# Designing a minibinder for ribosomal silencing factor RsfS

The target is ribosomal silencing factor RsfS from Actinomycetota.

Target sequence: MNARGARALDAREHALLAAEAASDKKAVDLIAMNVADQLVVTDYFVIATGTSDRHVATIAEAVERRMRDAGVHCIGREGEREARWILLDFGDVVMHVFQPAEREFYRLDKLWNDAERLALPEEIASPETAGAGAGAPDGE

Starting binder sequence: MSEEEAKRAAKVLITILMEVAMQVDSEEDLKKVKEAIKIFSANPELAAKLLEEFRKMSPEERLKKAKEVVKEYKEKLARQQ

The two are predicted to dock like this:
């Protein structure tokens, strides 16, 4: 009985759900990284960029709602007041949503460059702008 | 403290250190903060022990403490080799 495989699959599915929710809100530069071997404290980082404080907050809210609908509780939150960098802790997944300046400066993907990138479906990794046509943000 | 509680404390401390990383001006300091993050991730009981101290610190004090942790950890490893 190797629970490691079953547990990793569940965490992987949760990471994909978080990524999908972020993509539905037009998150930029969306990646997911398997950090289970490097960090011990969680299995995946999902990292997204929002273009403004409102966009960052919208992405984070959508991710939390989607995860909650799948039965995954958010057990920790940081950074919501300023929405420059929001962290949502779901246990086996940690969601990071940055504004562009913070994303560029922090370079989380370089920090864990030896972590395996989770292959995101193209429709998630390259989020559609269909929603933008109906209510596209002006000047943001 | 349970293992889960220590891991949660480590995630909070890592978040604090990521905020410090956003405020540092030099690549050298950024590298030290990154090293501290790795240490706390691999040693969640240490993170839990230090979390409340870090919470009380200013950003400048946090950077200094992170550098001390990195130095002490490297010295510990050197003694074991």
């Amino acid at each position: 009985m190797n629970a490691r495989g079953a547990r990793a699959l569940d965490a992987r599915e949760h990471a994909l759900l978080a990524a999908e929710a972020a993509s539905d809100k037009k998150a930029v530069d969306l990646i997911a990284m398997n950090v289970a071997d490097q960090l011990v404290v969680t299995d995946y980082f999902v990292i997204a960029t929002g273009t403004s404080d409102r966009h960052v907050a919208t992405i984070a809210e959508a991710v939390e709602r989607r995860m909650r609908d799948a039965g995954v509780h958010c057990i920790g939150r940081e950074g919501e007041r300023e929405a420059r960098w929001i962290l949502l802790d779901f246990g086996d997944v940690v969601m990071h949503v940055f504004q562009p300046a913070e994303r560029e400066f922090y370079r989380l993907d370089k920090l864990w460059n030896d972590a395996e990138r989770l292959a995101l479906p193209e429709e998630i990794a390259s989020p559609e702008t269909a929603g933008a046509g109906a209510g596209a943000p002006d000047g943001e | 403290m349970s293992e889960e509680e220590a891991k949660r404390a480590a995630k909070v401390l890592i978040t604090i250190l990521m905020e410090v990383a956003m405020q540092v001006d030099s690549e050298e300091d950024l590298k030290k903060v990154k090293e501290a993050i790795k240490i706390f991730s691999a040693n969640p009981e240490l993170a839990a022990k230090l979390l409340e101290e870090f919470r009380k610190m200013s950003p400048e004090e946090r950077l200094k403490k992170a550098k001390e942790v990195v130095k002490e950890y490297k010295e510990k490893l050197a003694r074991q080799q």

All structures and binding effects described here are computed predictions, and none are measured.

## The binder's first and second helices

The first trial changes binder Ala10 to Leu and Met22 to Ser, both in helix 1. The starting binder has no reliable placement on the target, so neither residue has known contacts. Does predicted binding drop?

Yes, it drops. The variant also lacks a reliable placement, so contacts cannot explain the loss. The starting binder remains the parent sequence, the best design so far and the one on which the next trial builds.

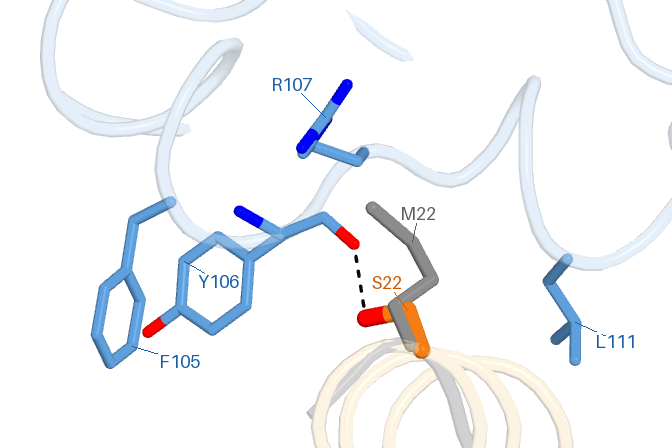
Met22 to Ser near target Phe105, Tyr106, Arg107 and Leu111, with the old binder overlaid on the new pose, the old side chain gray, the new one orange and target residues blue. Only one of the repeated predictions is pictured each time, with dashes for its possible hydrogen bonds; the text goes by what most predictions agree on, which may be fewer bonds.

Does changing binder Ile14 to Leu, another helix 1 position without known contacts, improve predicted binding?

No, it is roughly neutral, and the parent sequence stays. The replacement only moves a branch in a hydrophobic side chain, and the binder's position remains uncertain.

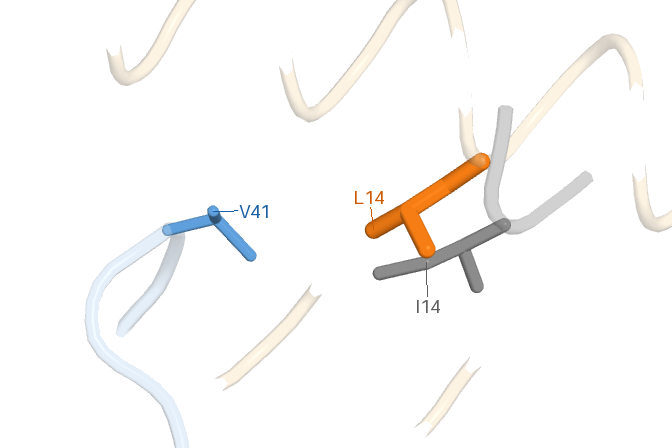
Ile14 to Leu, shown with target Val41.

Binder Ser41 lies in helix 2 and has no established partner. Does Ser41 to Ile impair predicted binding?

Yes, it does, and the replacement is dropped. Isoleucine trades a small hydroxyl-bearing side chain for branched hydrocarbon, but without a trustworthy complex the cause is unclear.

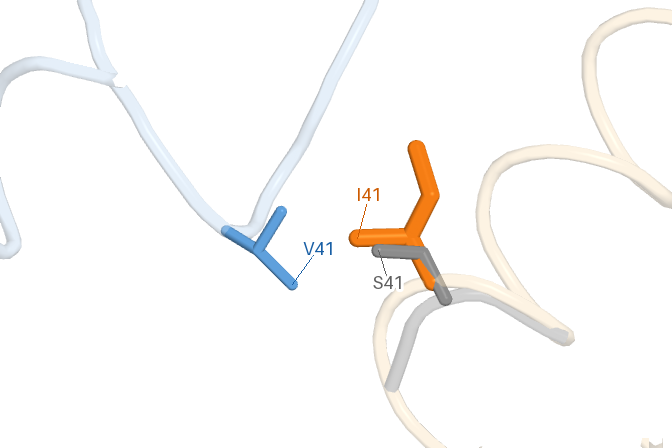
Ser41 to Ile near target Val41, with the old binder overlaid on the new pose.

Suppose Ser41 to Ile is combined with Met22 to Asp in the same unplaced binder. Is the variant expected to bind better or worse than the parent sequence?

Worse, and neither replacement is kept. No dependable pose appears. Because Ile41 is already unfavorable alone, this trial says little about a negative charge at position 22.

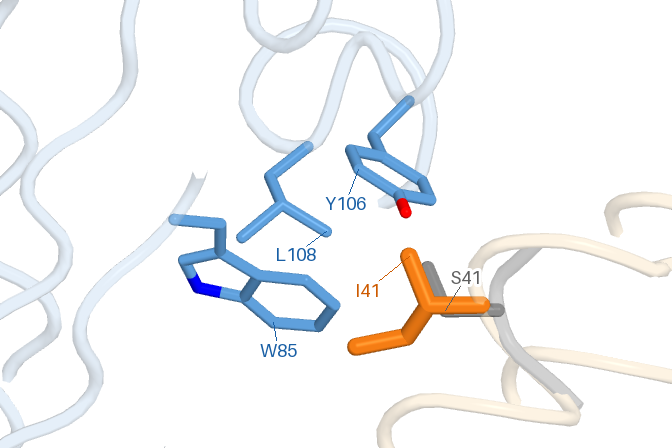
Ser41 to Ile with target Trp85, Tyr106 and Leu108, the old binder overlaid on the new pose.

Is Met22 to Ile on its own, with the methionine's partners still unknown, positive, negative or null for predicted affinity?

Null, most likely, so Met22 stays. Isoleucine keeps the position hydrophobic, but a tie between two designs with uncertain poses is weak evidence that the residues are interchangeable.

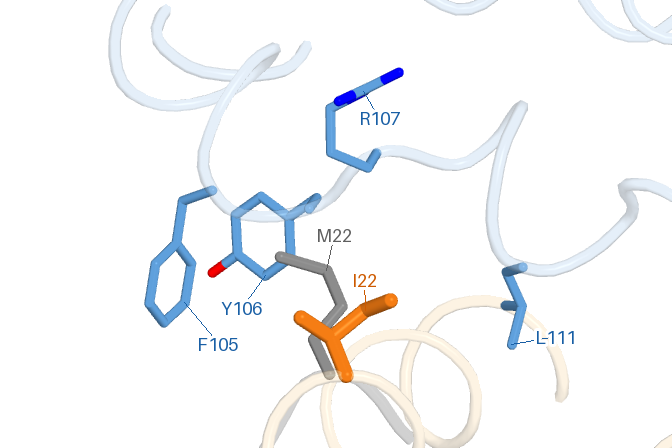
Met22 to Ile near target Phe105, Tyr106, Arg107 and Leu111, with the old binder overlaid on the new pose.

Neither Met18 in helix 1 nor Ser41 in helix 2 has defined contacts. Does changing Met18 to Gly and Ser41 to His raise, lower or preserve predicted binding?

It lowers it, and the parent sequence stands. Glycine removes a hydrophobic side chain and tends to destabilize helices, while histidine adds bulk. Either could matter, and there is no credible pose to check.

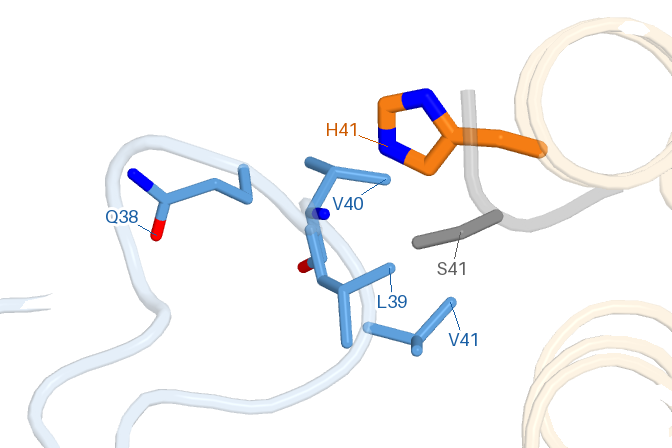
Ser41 to His beside target Gln38, Leu39, Val40 and Val41.

The next trial changes binder Ile37 to Met, in helix 2 and again without known contacts. Does predicted binding drop?

No, it holds about steady, and Ile37 is retained. The more flexible hydrophobic side chain leaves the binder's placement unresolved.

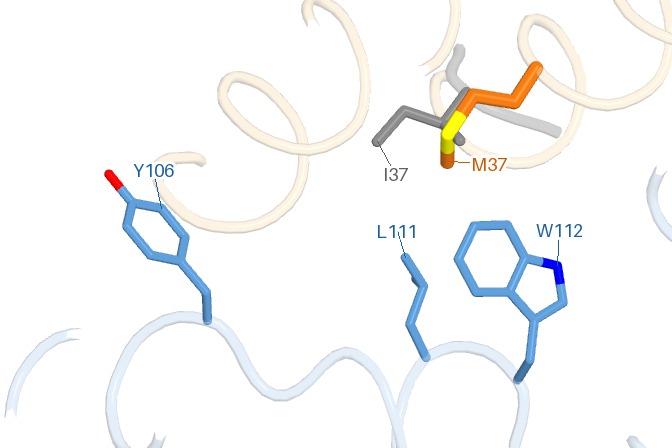
Ile37 to Met with target Tyr106, Leu111 and Trp112.

Do Ala21 to Lys and Met22 to Phe, neighbors in helix 1 with no assigned partners, improve predicted binding?

No, they make it worse and are discarded. A long charged chain and a rigid ring arrive together, and with the pose still uncertain their effects cannot be separated.

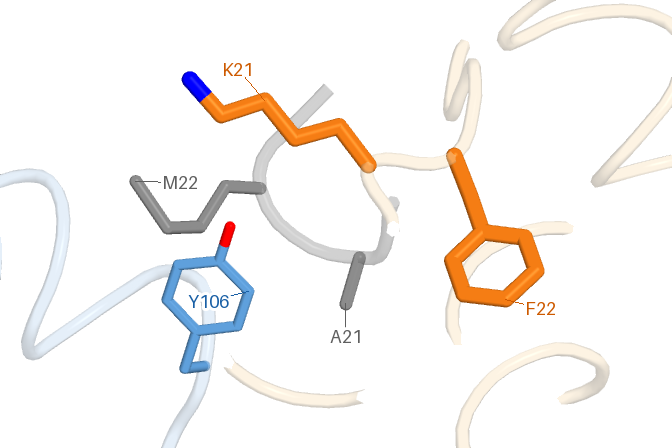
Ala21 to Lys and Met22 to Phe near target Tyr106, with the old binder overlaid on the new pose.

Binder Thr15 in helix 1 and Lys34 in helix 2 likewise have no established contacts. Do Thr15 to Ala and Lys34 to Arg impair predicted binding?

No, they improve it greatly, and this variant becomes the parent sequence. The binder now takes a well-defined pose. Ala15 rests against Trp85 on a target strand. Arg34 lies against Leu111 in a target helix and hydrogen-bonds to the backbone of Lys110 and Leu111.

Alanine favors helices and may let helix 1 approach the tryptophan more closely, while arginine offers hydrogen-bond donors to backbone carbonyls. The trial does not show which replacement matters more.

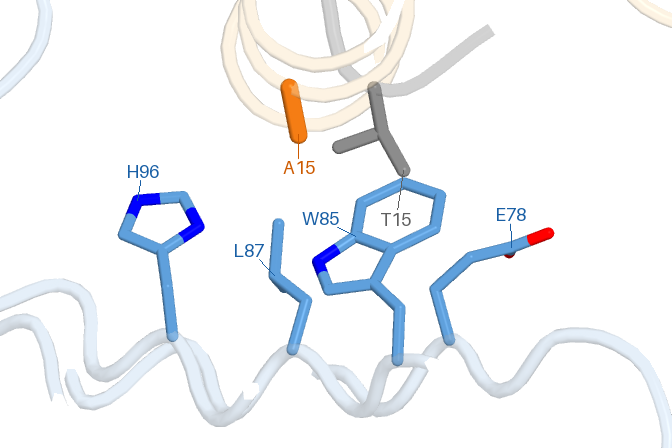
Thr15 to Ala with target Glu78, Trp85, Leu87 and His96.

## The hydrophobic surface around target Leu108 and Leu111

In this pose, binder Met18 touches target Phe45, His96 and Leu108, and binder Met22 touches Phe98, Glu104 and Leu108. With Met18 to Leu and Met22 to Glu, is binding expected to be better or worse?

Much worse, so both methionines stay. The defined pose is lost. Glutamate would bring a negative charge to a largely hydrophobic site beside target Glu104, and branched leucine may fit less easily than flexible methionine. Either or both could be responsible.

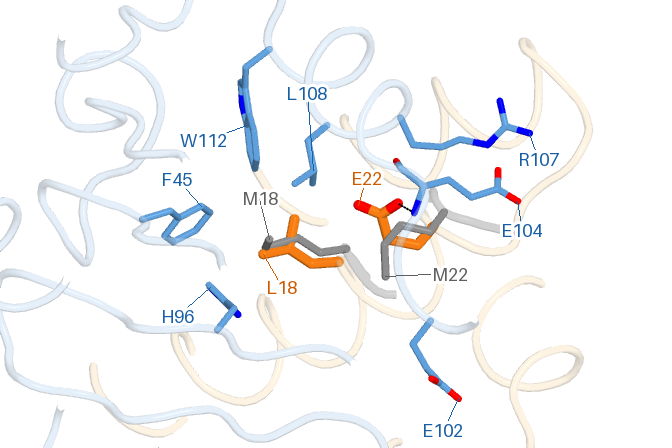
Met18 to Leu and Met22 to Glu with target Phe45, His96, Glu104, Leu108 and Trp112.

Binder Val33 only grazes target Leu111. Binder Ser41 touches Leu39 in a target loop and hydrogen-bonds to the backbone of Val40. Are Val33 to Tyr and Ser41 to Val together positive, negative or null for predicted affinity?

Strongly negative, most likely, and neither is kept. The binder no longer settles convincingly on the target. Valine lacks serine's hydroxyl, and a preference for a small polar residue would also fit the earlier losses with isoleucine and histidine. The bulky Tyr33 could contribute as well.

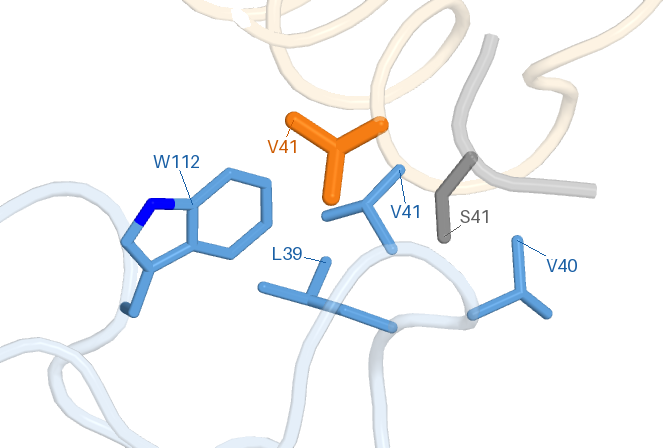
Ser41 to Val with target Leu39, Val40, Val41 and Trp112.

Binder Ala21 sits against target Leu111, and Leu30, in helix 2, contacts Lys110 and Leu111. Do Ala21 to Pro and Leu30 to Lys raise, lower or preserve predicted binding?

They lower it sharply, and the parent sequence is unchanged. No reliable pose survives. Proline lacks the backbone NH that a helix needs, and lysine puts a positive charge near target Lys110, so each is a plausible cause.

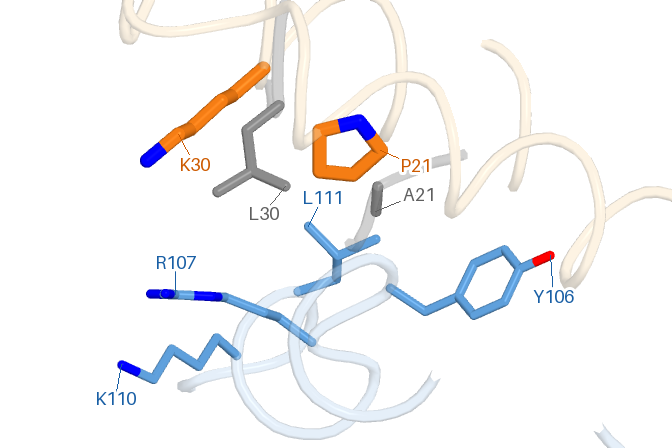
Ala21 to Pro and Leu30 to Lys with target Tyr106, Arg107, Lys110 and Leu111.

Now take Leu30 to Gln alone, replacing the same leucine beside target Lys110 and Leu111. Does predicted binding drop?

Yes, steeply, and Leu30 stays. The placement again becomes uncertain. Glutamine is uncharged and suits helices, so the likely problem is a polar amide where Leu111 needs a hydrophobic partner. The same reasoning could apply to Lys30.

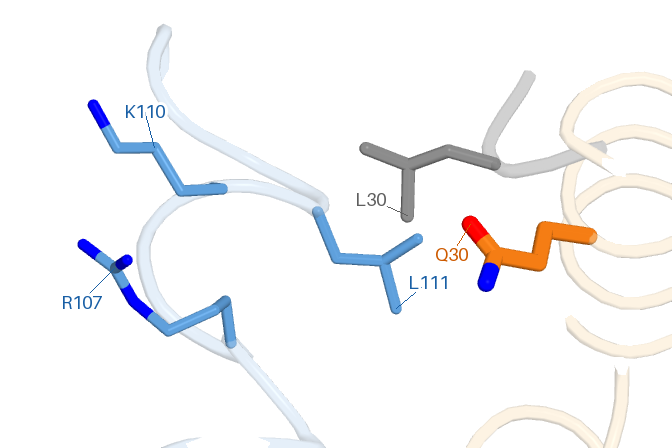
Leu30 to Gln with target Arg107, Lys110 and Leu111.

## Helix 1 and the target's strands

Binder Arg8, early in helix 1, leans against Ile75 on a target strand. Does Arg8 to His improve predicted binding?

Yes, by a large margin, and His8 joins the parent sequence. It lies against target Gly76 and Asp89 and hydrogen-bonds to Glu78 and Asp89. Farther along the helix, binder Met18 gains contacts with target Trp85 and Leu111, and binder Glu19 with Trp85.

The compact ring probably fits the space over the glycine while reaching the nearby carboxylates. The more distant gains suggest that the whole helix seats more closely.

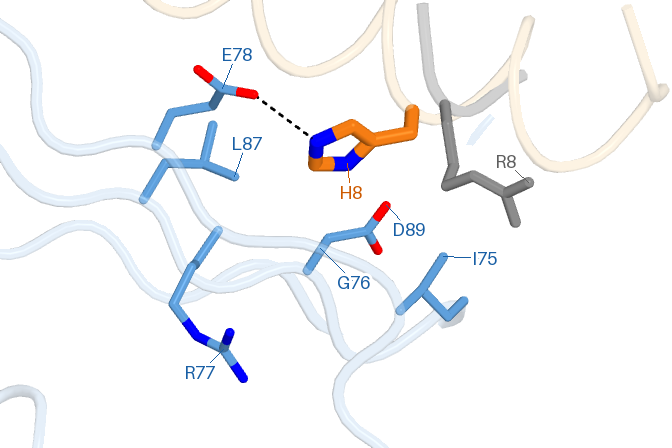
Arg8 to His with target Ile75, Gly76, Glu78 and Asp89.

Binder Val12 touches target Glu78, while Ile16 makes no lasting contact with the target. Do Val12 to Ile and Ile16 to Leu impair predicted binding?

No, it is left about intact, and the parent sequence stays. Ile12 still meets Glu78, and Leu16 finds no stable partner. These conservative replacements appear to change little at the interface.

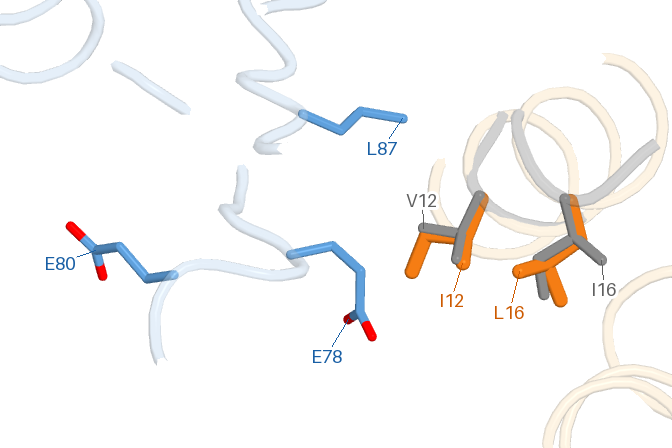
Val12 to Ile and Ile16 to Leu with target Glu78, Glu80 and Leu87.

## Helix 2 beside target Lys110 and Leu111

Binder Leu30 contacts target Lys110 and Leu111, while Arg34 touches Leu111 and hydrogen-bonds to the backbone of both. With Leu30 to Met and Arg34 to Lys, is binding expected to be better or worse?

Better, and both replacements are kept. Met30 lies against target Arg107 and Leu111. Lys34 retains the contact and backbone hydrogen bond with Leu111 and adds a salt bridge to Asp114. The backbone of binder Met22 also gains a hydrogen bond to Arg107.

Methionine preserves the hydrophobic character that glutamine and lysine lack at position 30, and the salt bridge may help, though neither replacement is tested alone. Lys34 restores the starting residue, so arginine is not required there in this design.

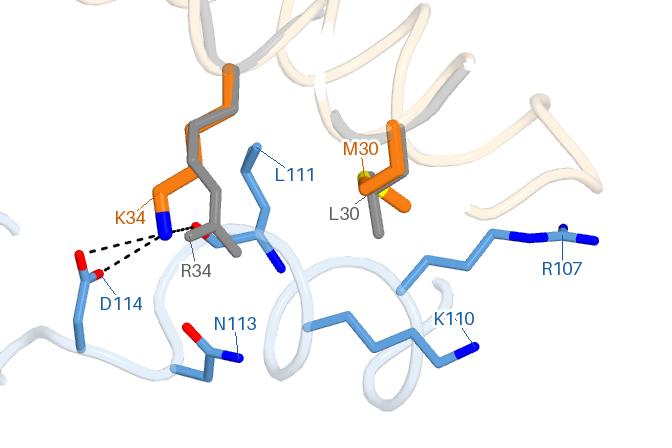
Leu30 to Met and Arg34 to Lys with target Arg107, Lys110, Leu111 and Asp114.

## The interface as a whole

Which design is best overall? It is the one from the last trial, which differs from the start by Arg8 to His, Thr15 to Ala and Leu30 to Met. It has a well-defined modelled interface and is predicted to bind far better than the starting binder.

Final binder sequence: MSEEEAKHAAKVLIAILMEVAMQVDSEEDMKKVKEAIKIFSANPELAAKLLEEFRKMSPEERLKKAKEVVKEYKEKLARQQ

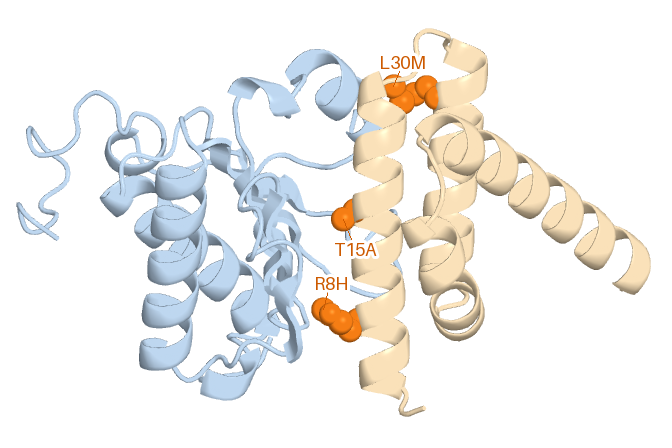
The whole final complex, with the target pale blue, the binder pale orange and the side chains that differ from the start as orange spheres.

What does RsfS want from a binder? The predictions favor a hydrophobic center. Binder Met18 meets target Phe45, Trp85, His96, Leu111 and Trp112, and Met22 meets Trp85 and Leu108. Binder Ala21, Met30 and Ile37 gather around target Leu111. Position 30 has the clearest evidence for needing a hydrophobic side chain, such as leucine or methionine. A small alanine at 15 probably helps, although it is never tested alone.

Around this center, the predictions favor well-placed polar groups. Histidine at 8, hydrogen-bonded to target Asp89, is the one replacement that gives a large predicted gain by itself. Position 34 suits a positive side chain that can reach the Leu111 backbone, and position 41 a small serine that bonds to the backbone of target Val40 and Val41. Salt bridges that no trial probes join binder Lys11 to target Asp89, Asp25 to Arg107, Glu27 to Lys110 and Arg55 to Glu78.

The predictions argue against a polar residue at 30 and bulkier side chains at 41. With less certainty, because these come only in paired replacements, they also disfavor glycine or proline in helix 1, polar or acidic residues at 22, and a large ring at 33.